The binder covered a surface of a SnoaL-like domain-containing protein from Pseudomonadota where helices near the N-terminus lay beside a strand. Hydrophobic side chains ran between them, bordered by glutamates and arginines. The binder was a 117-residue nanobody, numbered here sequentially rather than by an antibody scheme. All structures and binding outcomes were computed, not measured.

Target sequence: MTLPAPIETYFTAEAPQEGPRFAAAFAPEAIVHDEGKSHRGPAEIEAWWKAAKAKYRHRAEPLEVTEARGKTVVRARVSGHFPGSPAMLTFTFGLSGDRITDLRIGG

Starting nanobody: QLQLVESGGGLVQAGGSMRLSCAASGFIRNYRMGWHRQAPGKQRELVAKILFRFTDYDDSVKGRFTISRDNTKNTVYLQMNSLKVEDTAVYYCAARRGSSGDSFDYWGQGTQVTVSS

The predicted pose of the binder on its target:
């Protein structure tokens, strides 16, 4: 089993200078739902991602990929500078073509 | 610049086993790593690839070959079992980081595997 290309990009981008590569994985109208907030479009999503990396210095290791209700669901171990690290998080991706249209991150 | 060095190739009888190693000069955690092979007169072909814990194999080697990685040693392995004469080739380790294009960015020099009947 392999990760779909935009999801591979999502999990392999780490350094802040990779922000353009990270953002390119998302559709123009993509929405990310994280920590009770929504981030709309590649520019806001890139900013959210950079801020999260700066704050938490986190790394995610995808452990399982499944398909459910037309979504790609990834369970990943996320470690970083936050209470409860490492945590198992669920990333629920909506895809259209080679782009992420929706992402919901939860516990 | 990531450098890749293969080792472990050689001569083996059909039905035998062999393990190839690929030592990387840097951290490979976030790289897609792959093994390719090129038999005489044939195009280079992907044999196996690994990203994190996810693996994929060419149908001709599925069930016989296993790709694995050790991130602490920055090393990728190809365990080859039930070898066939058709597996004779130069085996190359490769790595890809970028999302644009589908080609691998870094390549080793290759190691010869010869399977004799």
């Amino acid at each position: 089993m392999t990760l779909p290309a935009p999801i591979e990009t999502y999990f392999t981008a780490e350094a802040p200078q990779e922000g353009p590569r990270f953002a390119a994985a998302f559709a123009p109208e993509a929405i990310v739902h994280d920590e009770g907030k929504s981030h709309r479009g590649p520019a806001e999503i890139e900013a959210w991602w950079k801020a999260a990396k700066a704050k938490y210095r986190h790394r995610a290791e995808p452990l399982e990929v499944t398909e459910a209700r037309g979504k790609t669901v990834v369970r990943a171990r996320v470690s970083g500078h936050f209470p409860g690290s490492p945590a198992m998080l669920t990333f629920t991706f909506g895809l259209s073509g080679d782009r992420i249209t929706d992402l919901r991150i939860g516990g | 610049q990531l450098q890749l060095v293969e080792s472990g190739g050689g001569l083996v009888q059909a039905g035998g086993s062999m393990r190839l190693s690929c030592a990387a000069s840097g951290f490979i955690r976030n790289y897609r790593m792959g093994w390719h092979r090129q038999a005489p007169g044939k195009q280079r072909e992907l044999v196996a690839k690994i990203l994190f814990r996810f693996t994929d194999y060419d149908d001709s080697v599925k069930g016989r070959f296993t790709i694995s990685r050790d991130n602490t040693k920055n090393t990728v392995y190809l365990q080859m079992n039930s070898l066939k004469v058709e597996d004779t080739a130069v085996y190359y380790c490769a790595a890809r980081r970028g999302s644009s294009g589908d080609s691998f960015d870094y390549w080793g020099q290759g190691t010869q595997v010869t399977v004799s009947s």

At the start, CDR2 lay across the hydrophobic stretch, while the binder's R29 and R32 in CDR1 and R97 in CDR3 formed salt bridges with target E14, E8 and E18, respectively. Each trial modified the baseline, the best design so far, and only an improvement was carried forward.

Trial 1 paired F54L in CDR2 with S99G in CDR3. F54 had packed against target M1, L3, P62 and V65, and S99 against target T9. This form was predicted to bind better than the start and became the baseline. L54 kept those contacts except P62, and G99 only grazed the helix. Elsewhere, binder N30 gained a hydrogen bond to the target's T12 backbone, and binder R53 a salt bridge to target E61. Smaller residues may have let the loops settle more comfortably.

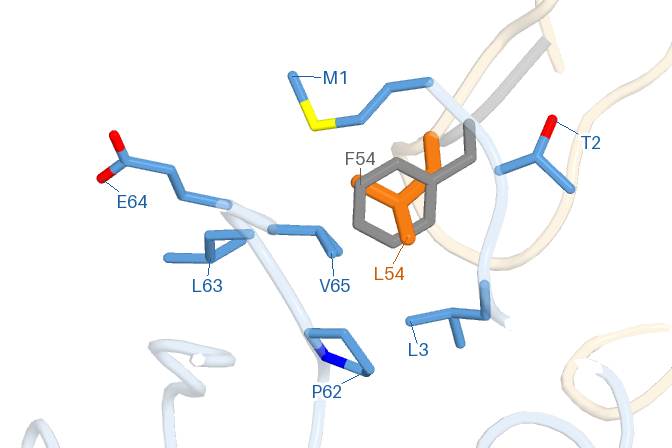
F54L is shown with the old side chain gray, the new one orange, and target residues, including M1, L3, P62 and V65, blue. Here and below, any dashes link polar atoms that lie close in one sampled model; the text goes by what most predictions agree on, which may be fewer bonds.

Trial 2 made L54Y and T55W in CDR2. L54 had touched target M1, L3 and V65, and T55 had shared a backbone hydrogen bond with M1. With these applied, predicted binding weakened sharply. The nanobody could not be placed reliably, perhaps because two bulky rings crowded the target's N-terminus.

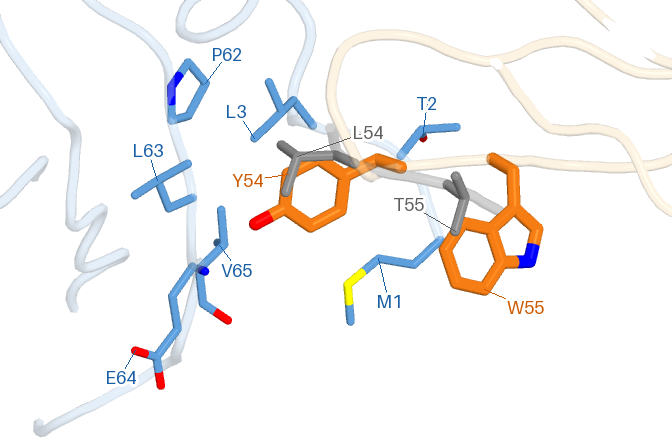
L54Y and T55W are shown near target M1, L3 and V65.

Trial 3 combined L54F, on that same patch, with R97D and G98F in CDR3. R97 had bonded to target E18 and the T12 backbone, while G98 had brushed target E8, T12 and R21. Following these substitutions, computed binding was greatly reduced. F54 added target P62 and L63, and F98 leaned on target E18 and R21, but D97 found no lasting partner. Reversing the charge that faced a glutamate was a plausible cost, though it was not isolated.

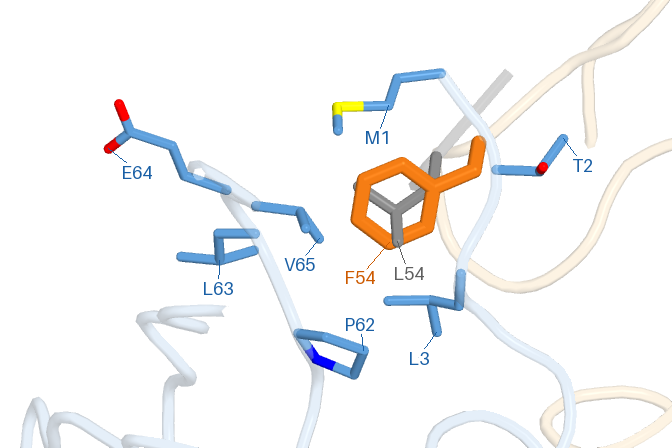
L54F is shown among target M1, L3, P62, L63 and V65.

Trial 4 introduced L54T, T55F and R97N, at residues that had held the target's hydrophobic patch, M1 backbone and E18, respectively. For a binder carrying them, affinity was expected to fall steeply. No dependable bound arrangement emerged. Threonine offers less nonpolar surface than leucine and asparagine cannot form a salt bridge, so both loops may have lost their hold.

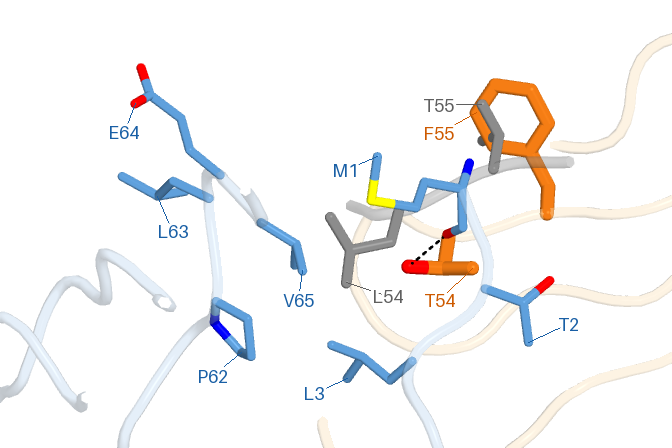
L54T and T55F are shown beside target M1, L3 and V65.

Trial 5 made R53A in CDR2 with R96V and D105A in CDR3. R53 had packed and paired with target E61, while the other two had no persistent target contact. According to the structural model, the set increased binding, and it became the baseline. A53 rested on target L63. V96 and A105 stayed off the target, but the binder's G98 backbone gained hydrogen bonds to target T12 and R21, suggesting a subtly reshaped CDR3. No single substitution could take the credit.

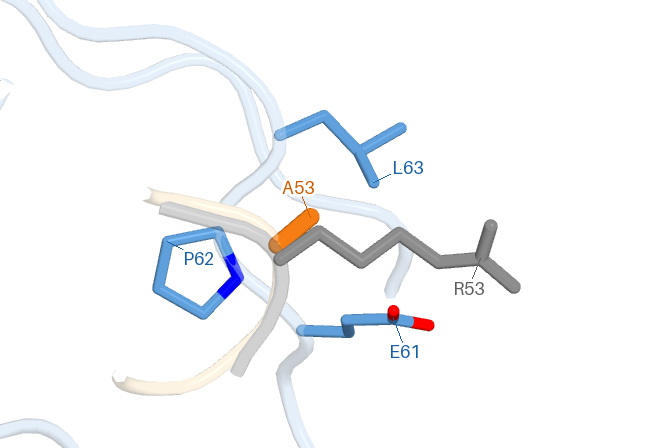
R53A is shown with target E61, P62 and L63.

Trial 6 tested F52H in CDR2 with G98K. F52 had nestled against target F11, T12 and P62, and G98 had made the backbone bonds just described. With this pair, predicted affinity decreased severely, and the complex had no trustworthy geometry. Histidine may have been too polar for that site, and lysine may have crowded the loop or repelled target R21.

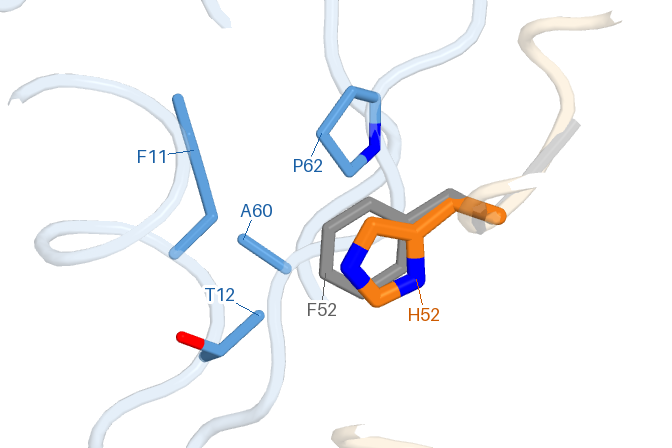
F52H is shown laid onto the earlier design's pose, near target F11, T12 and P62.

Trial 7 restored two starting residues through L54F and G99S. In this baseline, L54 touched target L3 and V65, and the G99 backbone bonded to target E8. Against the target, this form was predicted to perform worse. F54 spread onto target P62, L63 and E64 and S99 kept the E8 bond, but binder T55 lost its backbone bond to target M1. The wider packing possibly came at the expense of backbone alignment.

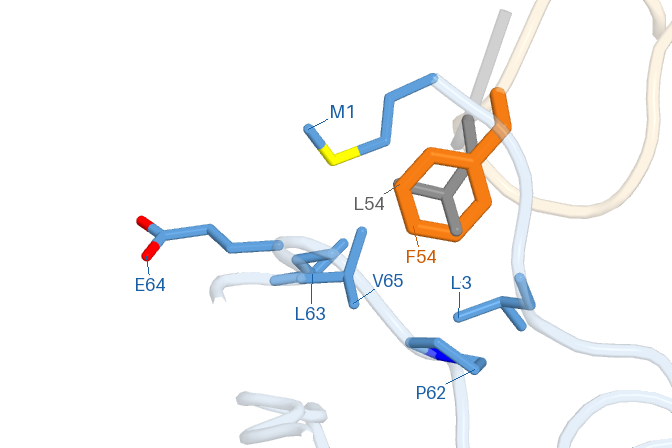
L54F is shown against target L3, P62, L63, E64 and V65.

Trial 8 made D56S in CDR2, where the aspartate had skimmed target M1 and T2. When it was applied, modelled binding remained about the same. S56 only brushed T2, which suggested that this peripheral charge contributed little.

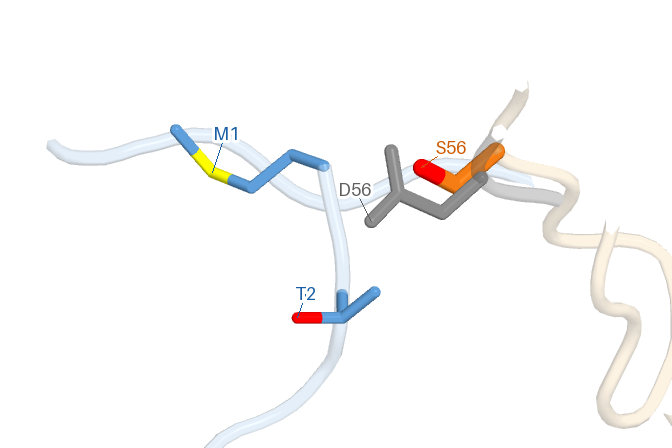
D56S is shown next to target M1 and T2.

Trial 9 joined L54F, D56R and G99S, replacing residues that had met target L3 and V65, M1 and T2, and E8, respectively. Following the change, predicted binding was reduced. F54 again spread along the strand, R56 lay on target T2, and S99 touched target T9 and bonded to R21. Binder G98 lost its backbone bonds and binder R29 its packing on target R59, losses that may have outweighed the additions.

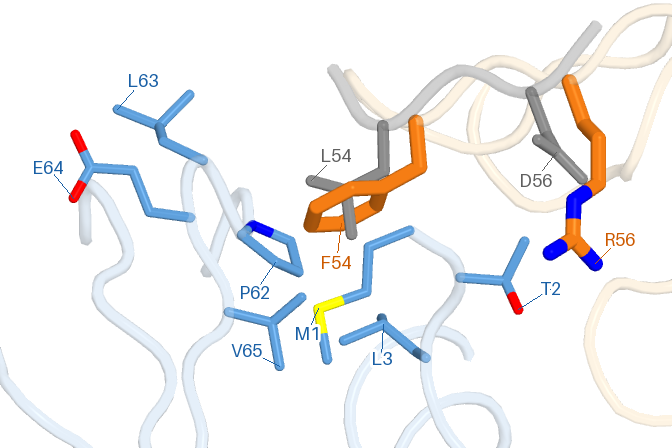
L54F and D56R are shown with target T2, L3, P62 and V65.

Trial 10 tested G98F alone, at the glycine whose backbone had bonded to target T12 and R21. With phenylalanine there, affinity was expected to fall. The ring pressed on T12 and those bonds disappeared. Binder N30 also lost its hold on T12, and binder R29 its bond to the target's A60 backbone. The added bulk seemed to disturb the fit as far away as CDR1.

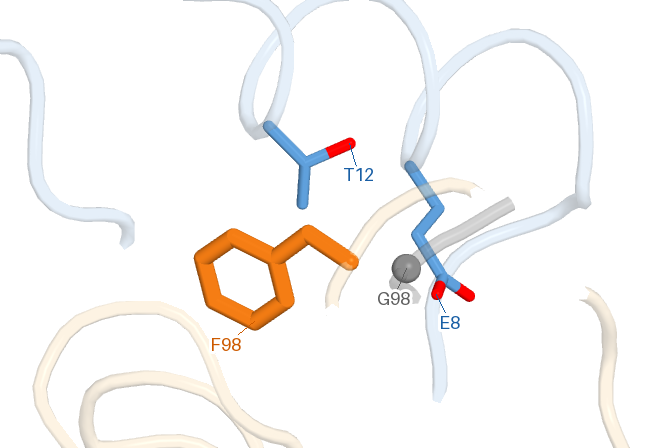
G98F is shown beside target E8 and T12.

Trial 11 made R32K in CDR1, K49Y in CDR2 and G99A. R32 and the G99 backbone had both engaged target E8, and K49 had touched target T2. In the structural model, binding decreased greatly. K32 kept the salt bridge and Y49 the T2 contact, but A99 traded its E8 bond for packing on target A5. The binder's G98 backbone bonds and R29's bond to target A60 were lost. Even a methyl group may have displaced CDR3, although the other substitutions could have contributed.

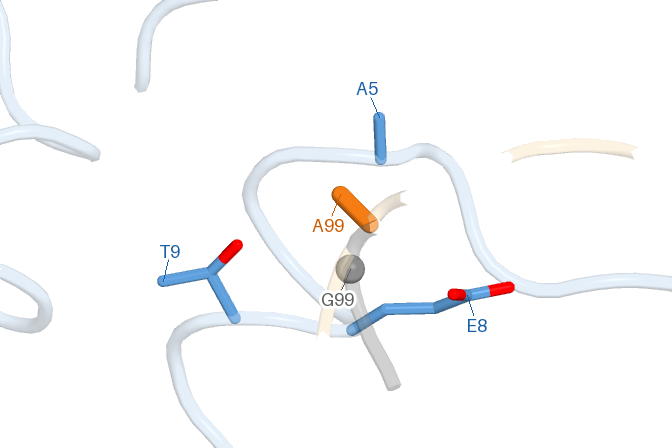
G99A is shown near target A5, E8 and T9.

Trial 12 introduced N30Q in CDR1, where asparagine had packed and hydrogen-bonded with target T12 and E14. In this case, predicted affinity stayed roughly put. Q30 kept the packing and the bond to the T12 backbone, though not the bond to E14, and binder G98 lost its T12 bond. The longer amide apparently preserved enough of the original role.

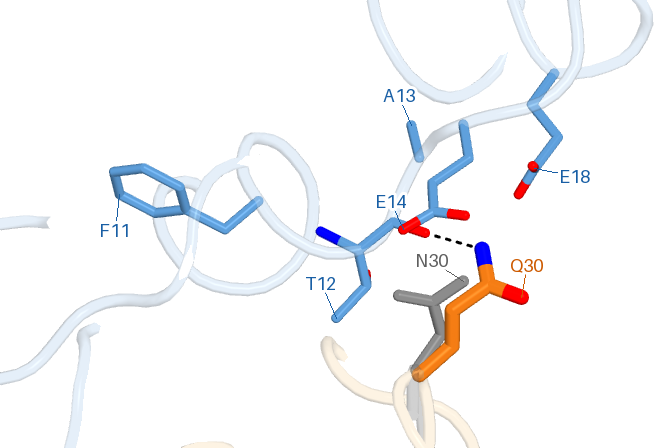
N30Q is shown with target F11, T12 and E14.

Trial 13 paired F52Y with L54F. F52 had covered target F11, T12 and P62, and L54 target L3 and V65. This form was predicted to perform on a par with the baseline. Y52 retained the packing and added a hydrogen bond to the F11 backbone, while F54 covered more of the strand. Either phenylalanine at 54 cost little by itself, or the tyrosine offset its cost.

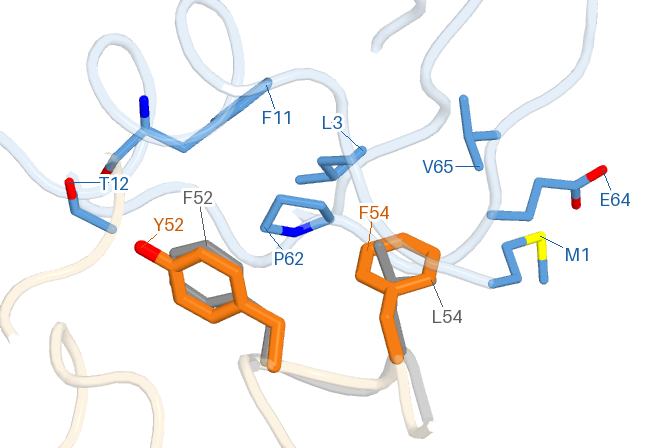
F52Y and L54F are shown against target L3, F11, T12, P62 and V65.

Trial 14 made A53L, where alanine had rested on target L63. When it was applied, computed binding weakened. L53 still touched L63, and binder L54 gained contact with target M1, so the contacts did not explain the decline.

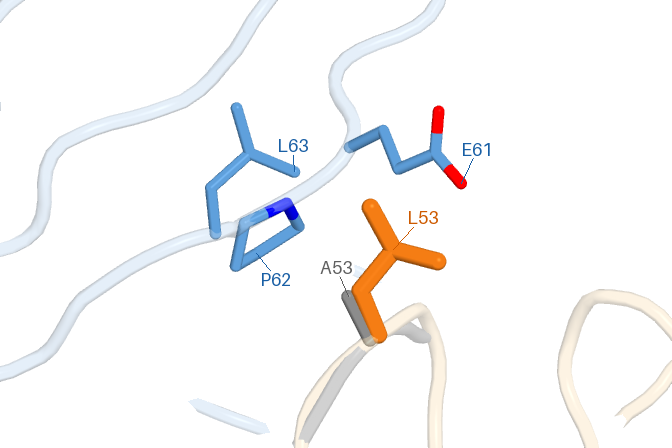
A53L is shown alongside target E61, P62 and L63.

Trial 15 tested R32N, at the arginine paired with target E8. Following the substitution, predicted binding was essentially unaltered. N32 hydrogen-bonded to E8, while binder F52 and D56 gained packing on target E61 and T2, respectively. A neutral donor appeared sufficient here.

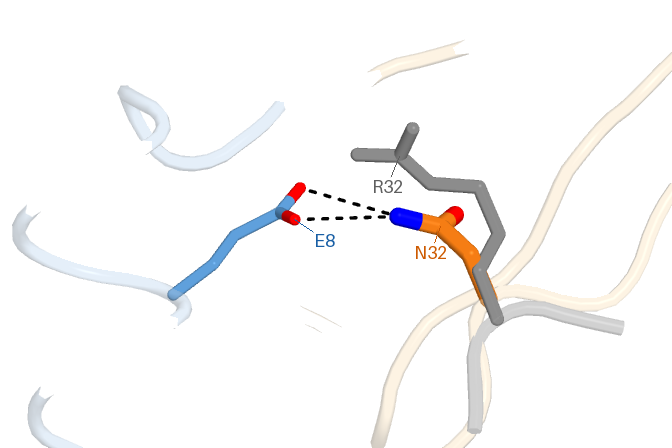
R32N is shown facing target E8.

Trial 16 combined R29K, F52W and G99Y. R29 had paired with target E14, lain along R59 and bonded to the A60 backbone. F52 had sat on target F11, T12 and P62, and G99 had bonded to target E8. For a binder carrying all three, affinity was expected to drop sharply. K29 only grazed E14 and R59, W52 reached target L3 as well, and Y99 lay on target R21. Binder R97 lost its salt bridge and binder N30 its bond to target T12, so the larger rings may have shifted the whole interface.

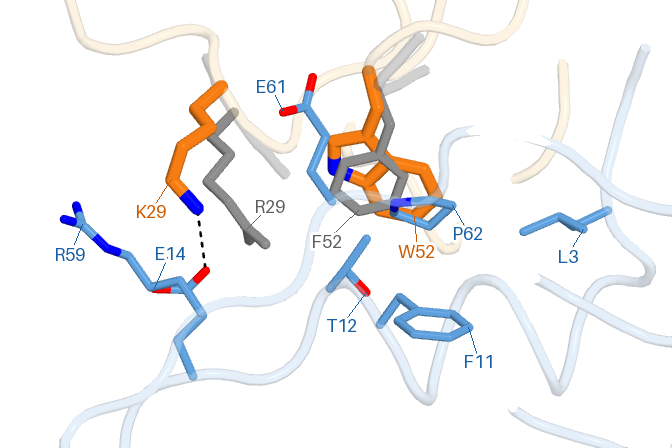
R29K and F52W are shown among target F11, T12, E14, R59 and P62.

Trial 17 made R29Y and G99N, where the arginine had engaged target E14, R59 and A60, and the glycine target E8. According to the model, the pair decreased binding. Y29 kept the R59 and A60 contacts without the salt bridge, and N99 met target A5 and T9 instead of E8. Binder A53 gained a backbone bond to target P62, but binder G98 lost its own backbone bonds. The missing charge and an altered CDR3 were both plausible causes.

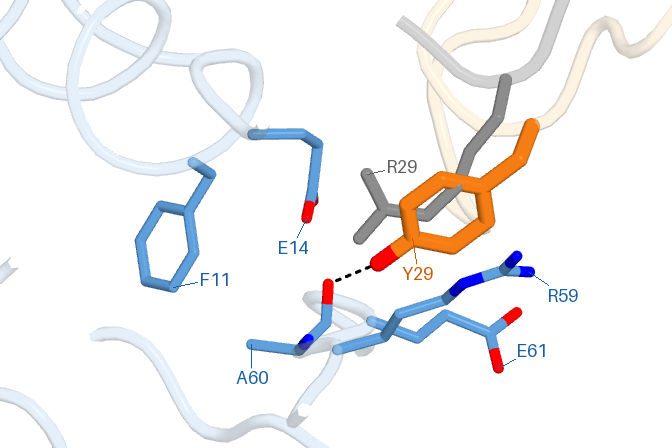
R29Y is shown near target E14, R59 and A60.

Trial 18 introduced R29L and R97G, at the arginines paired with target E14 and E18. With both replaced, predicted affinity decreased greatly. L29 kept only the packing on target R59, G97 made no lasting contact, and binder G98 and G99 lost their bonds to target T12 and E8. New packing by binder F27 and F52 apparently could not replace these polar links.

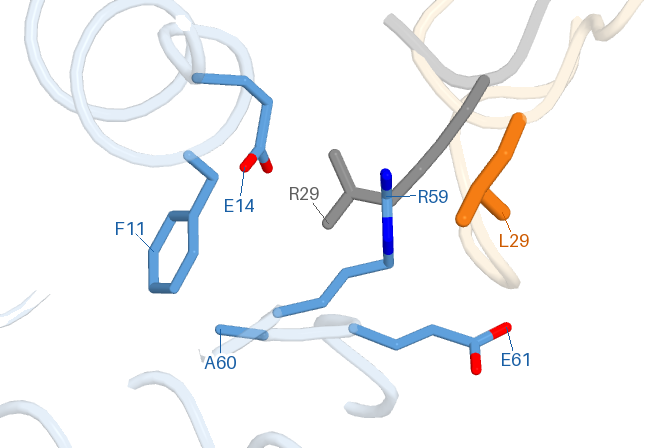
R29L is shown with target E14, R59 and A60.

Trial 19 made F104Y in CDR3, at a residue with no consistent target contact. Against the target, this form was predicted to perform better, and it became the baseline. Y104 also stayed off the target, and the only contact gained was binder D56 packing on target T2. The contacts did not clearly explain the gain, though an indirect effect on CDR3 shape was possible.

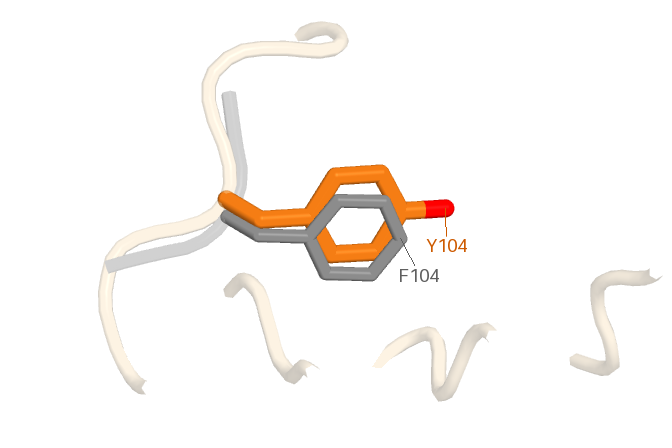
F104Y is shown with no target residue close enough to be drawn.

The best design overall carried R53A, F54L, R96V, S99G, F104Y and D105A. It was predicted to bind far better than the start, with a confidently modelled interface.

Final nanobody: QLQLVESGGGLVQAGGSMRLSCAASGFIRNYRMGWHRQAPGKQRELVAKILFALTDYDDSVKGRFTISRDNTKNTVYLQMNSLKVEDTAVYYCAAVRGGSGDSYAYWGQGTQVTVSS

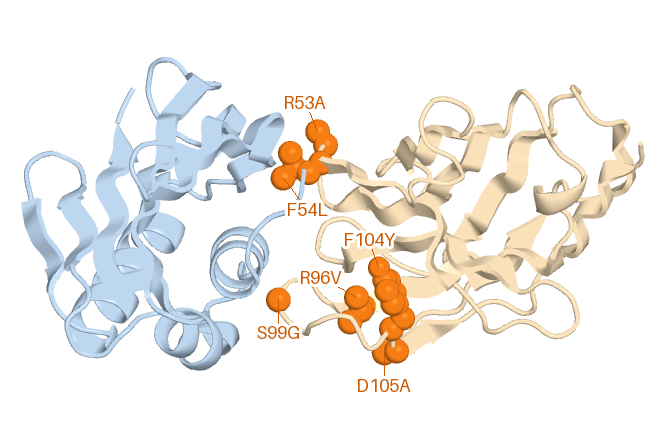
The final complex is shown with the target pale blue, the binder pale orange, and the side chains that differ from the start as orange spheres.

The predictions favored a hydrophobic CDR2 of moderate bulk, with L51 on target E8 and T12, F52 on target F11, T12 and P62, and L54 on target L3, E64 and V65. Tyrosine at 52 and phenylalanine at 54 were tolerated together, and alanine suited position 53 better than leucine. Around this core, they favored arginines at binder positions 29 and 97 facing target E14 and E18, despite the nearby target arginines. Every variant lacking either fared worse, although neither was changed alone. Binder positions 30 and 32 accepted other hydrogen-bond donors, and 56 accepted serine.

In CDR3, the predictions favored glycines at 98 and 99, whose backbones bonded to target T12, R21 and E8. Only position 98 was tested alone. Away from the target, they favored Y104, with V96 and A105 retained as part of a successful combination. The changes to avoid were side chains at 98 or 99, loss of the arginine at 29 or 97, and the combinations that put histidine or tryptophan at 52 or a large ring at 55. Extra packing generally failed to raise predicted affinity when it cost backbone hydrogen bonds.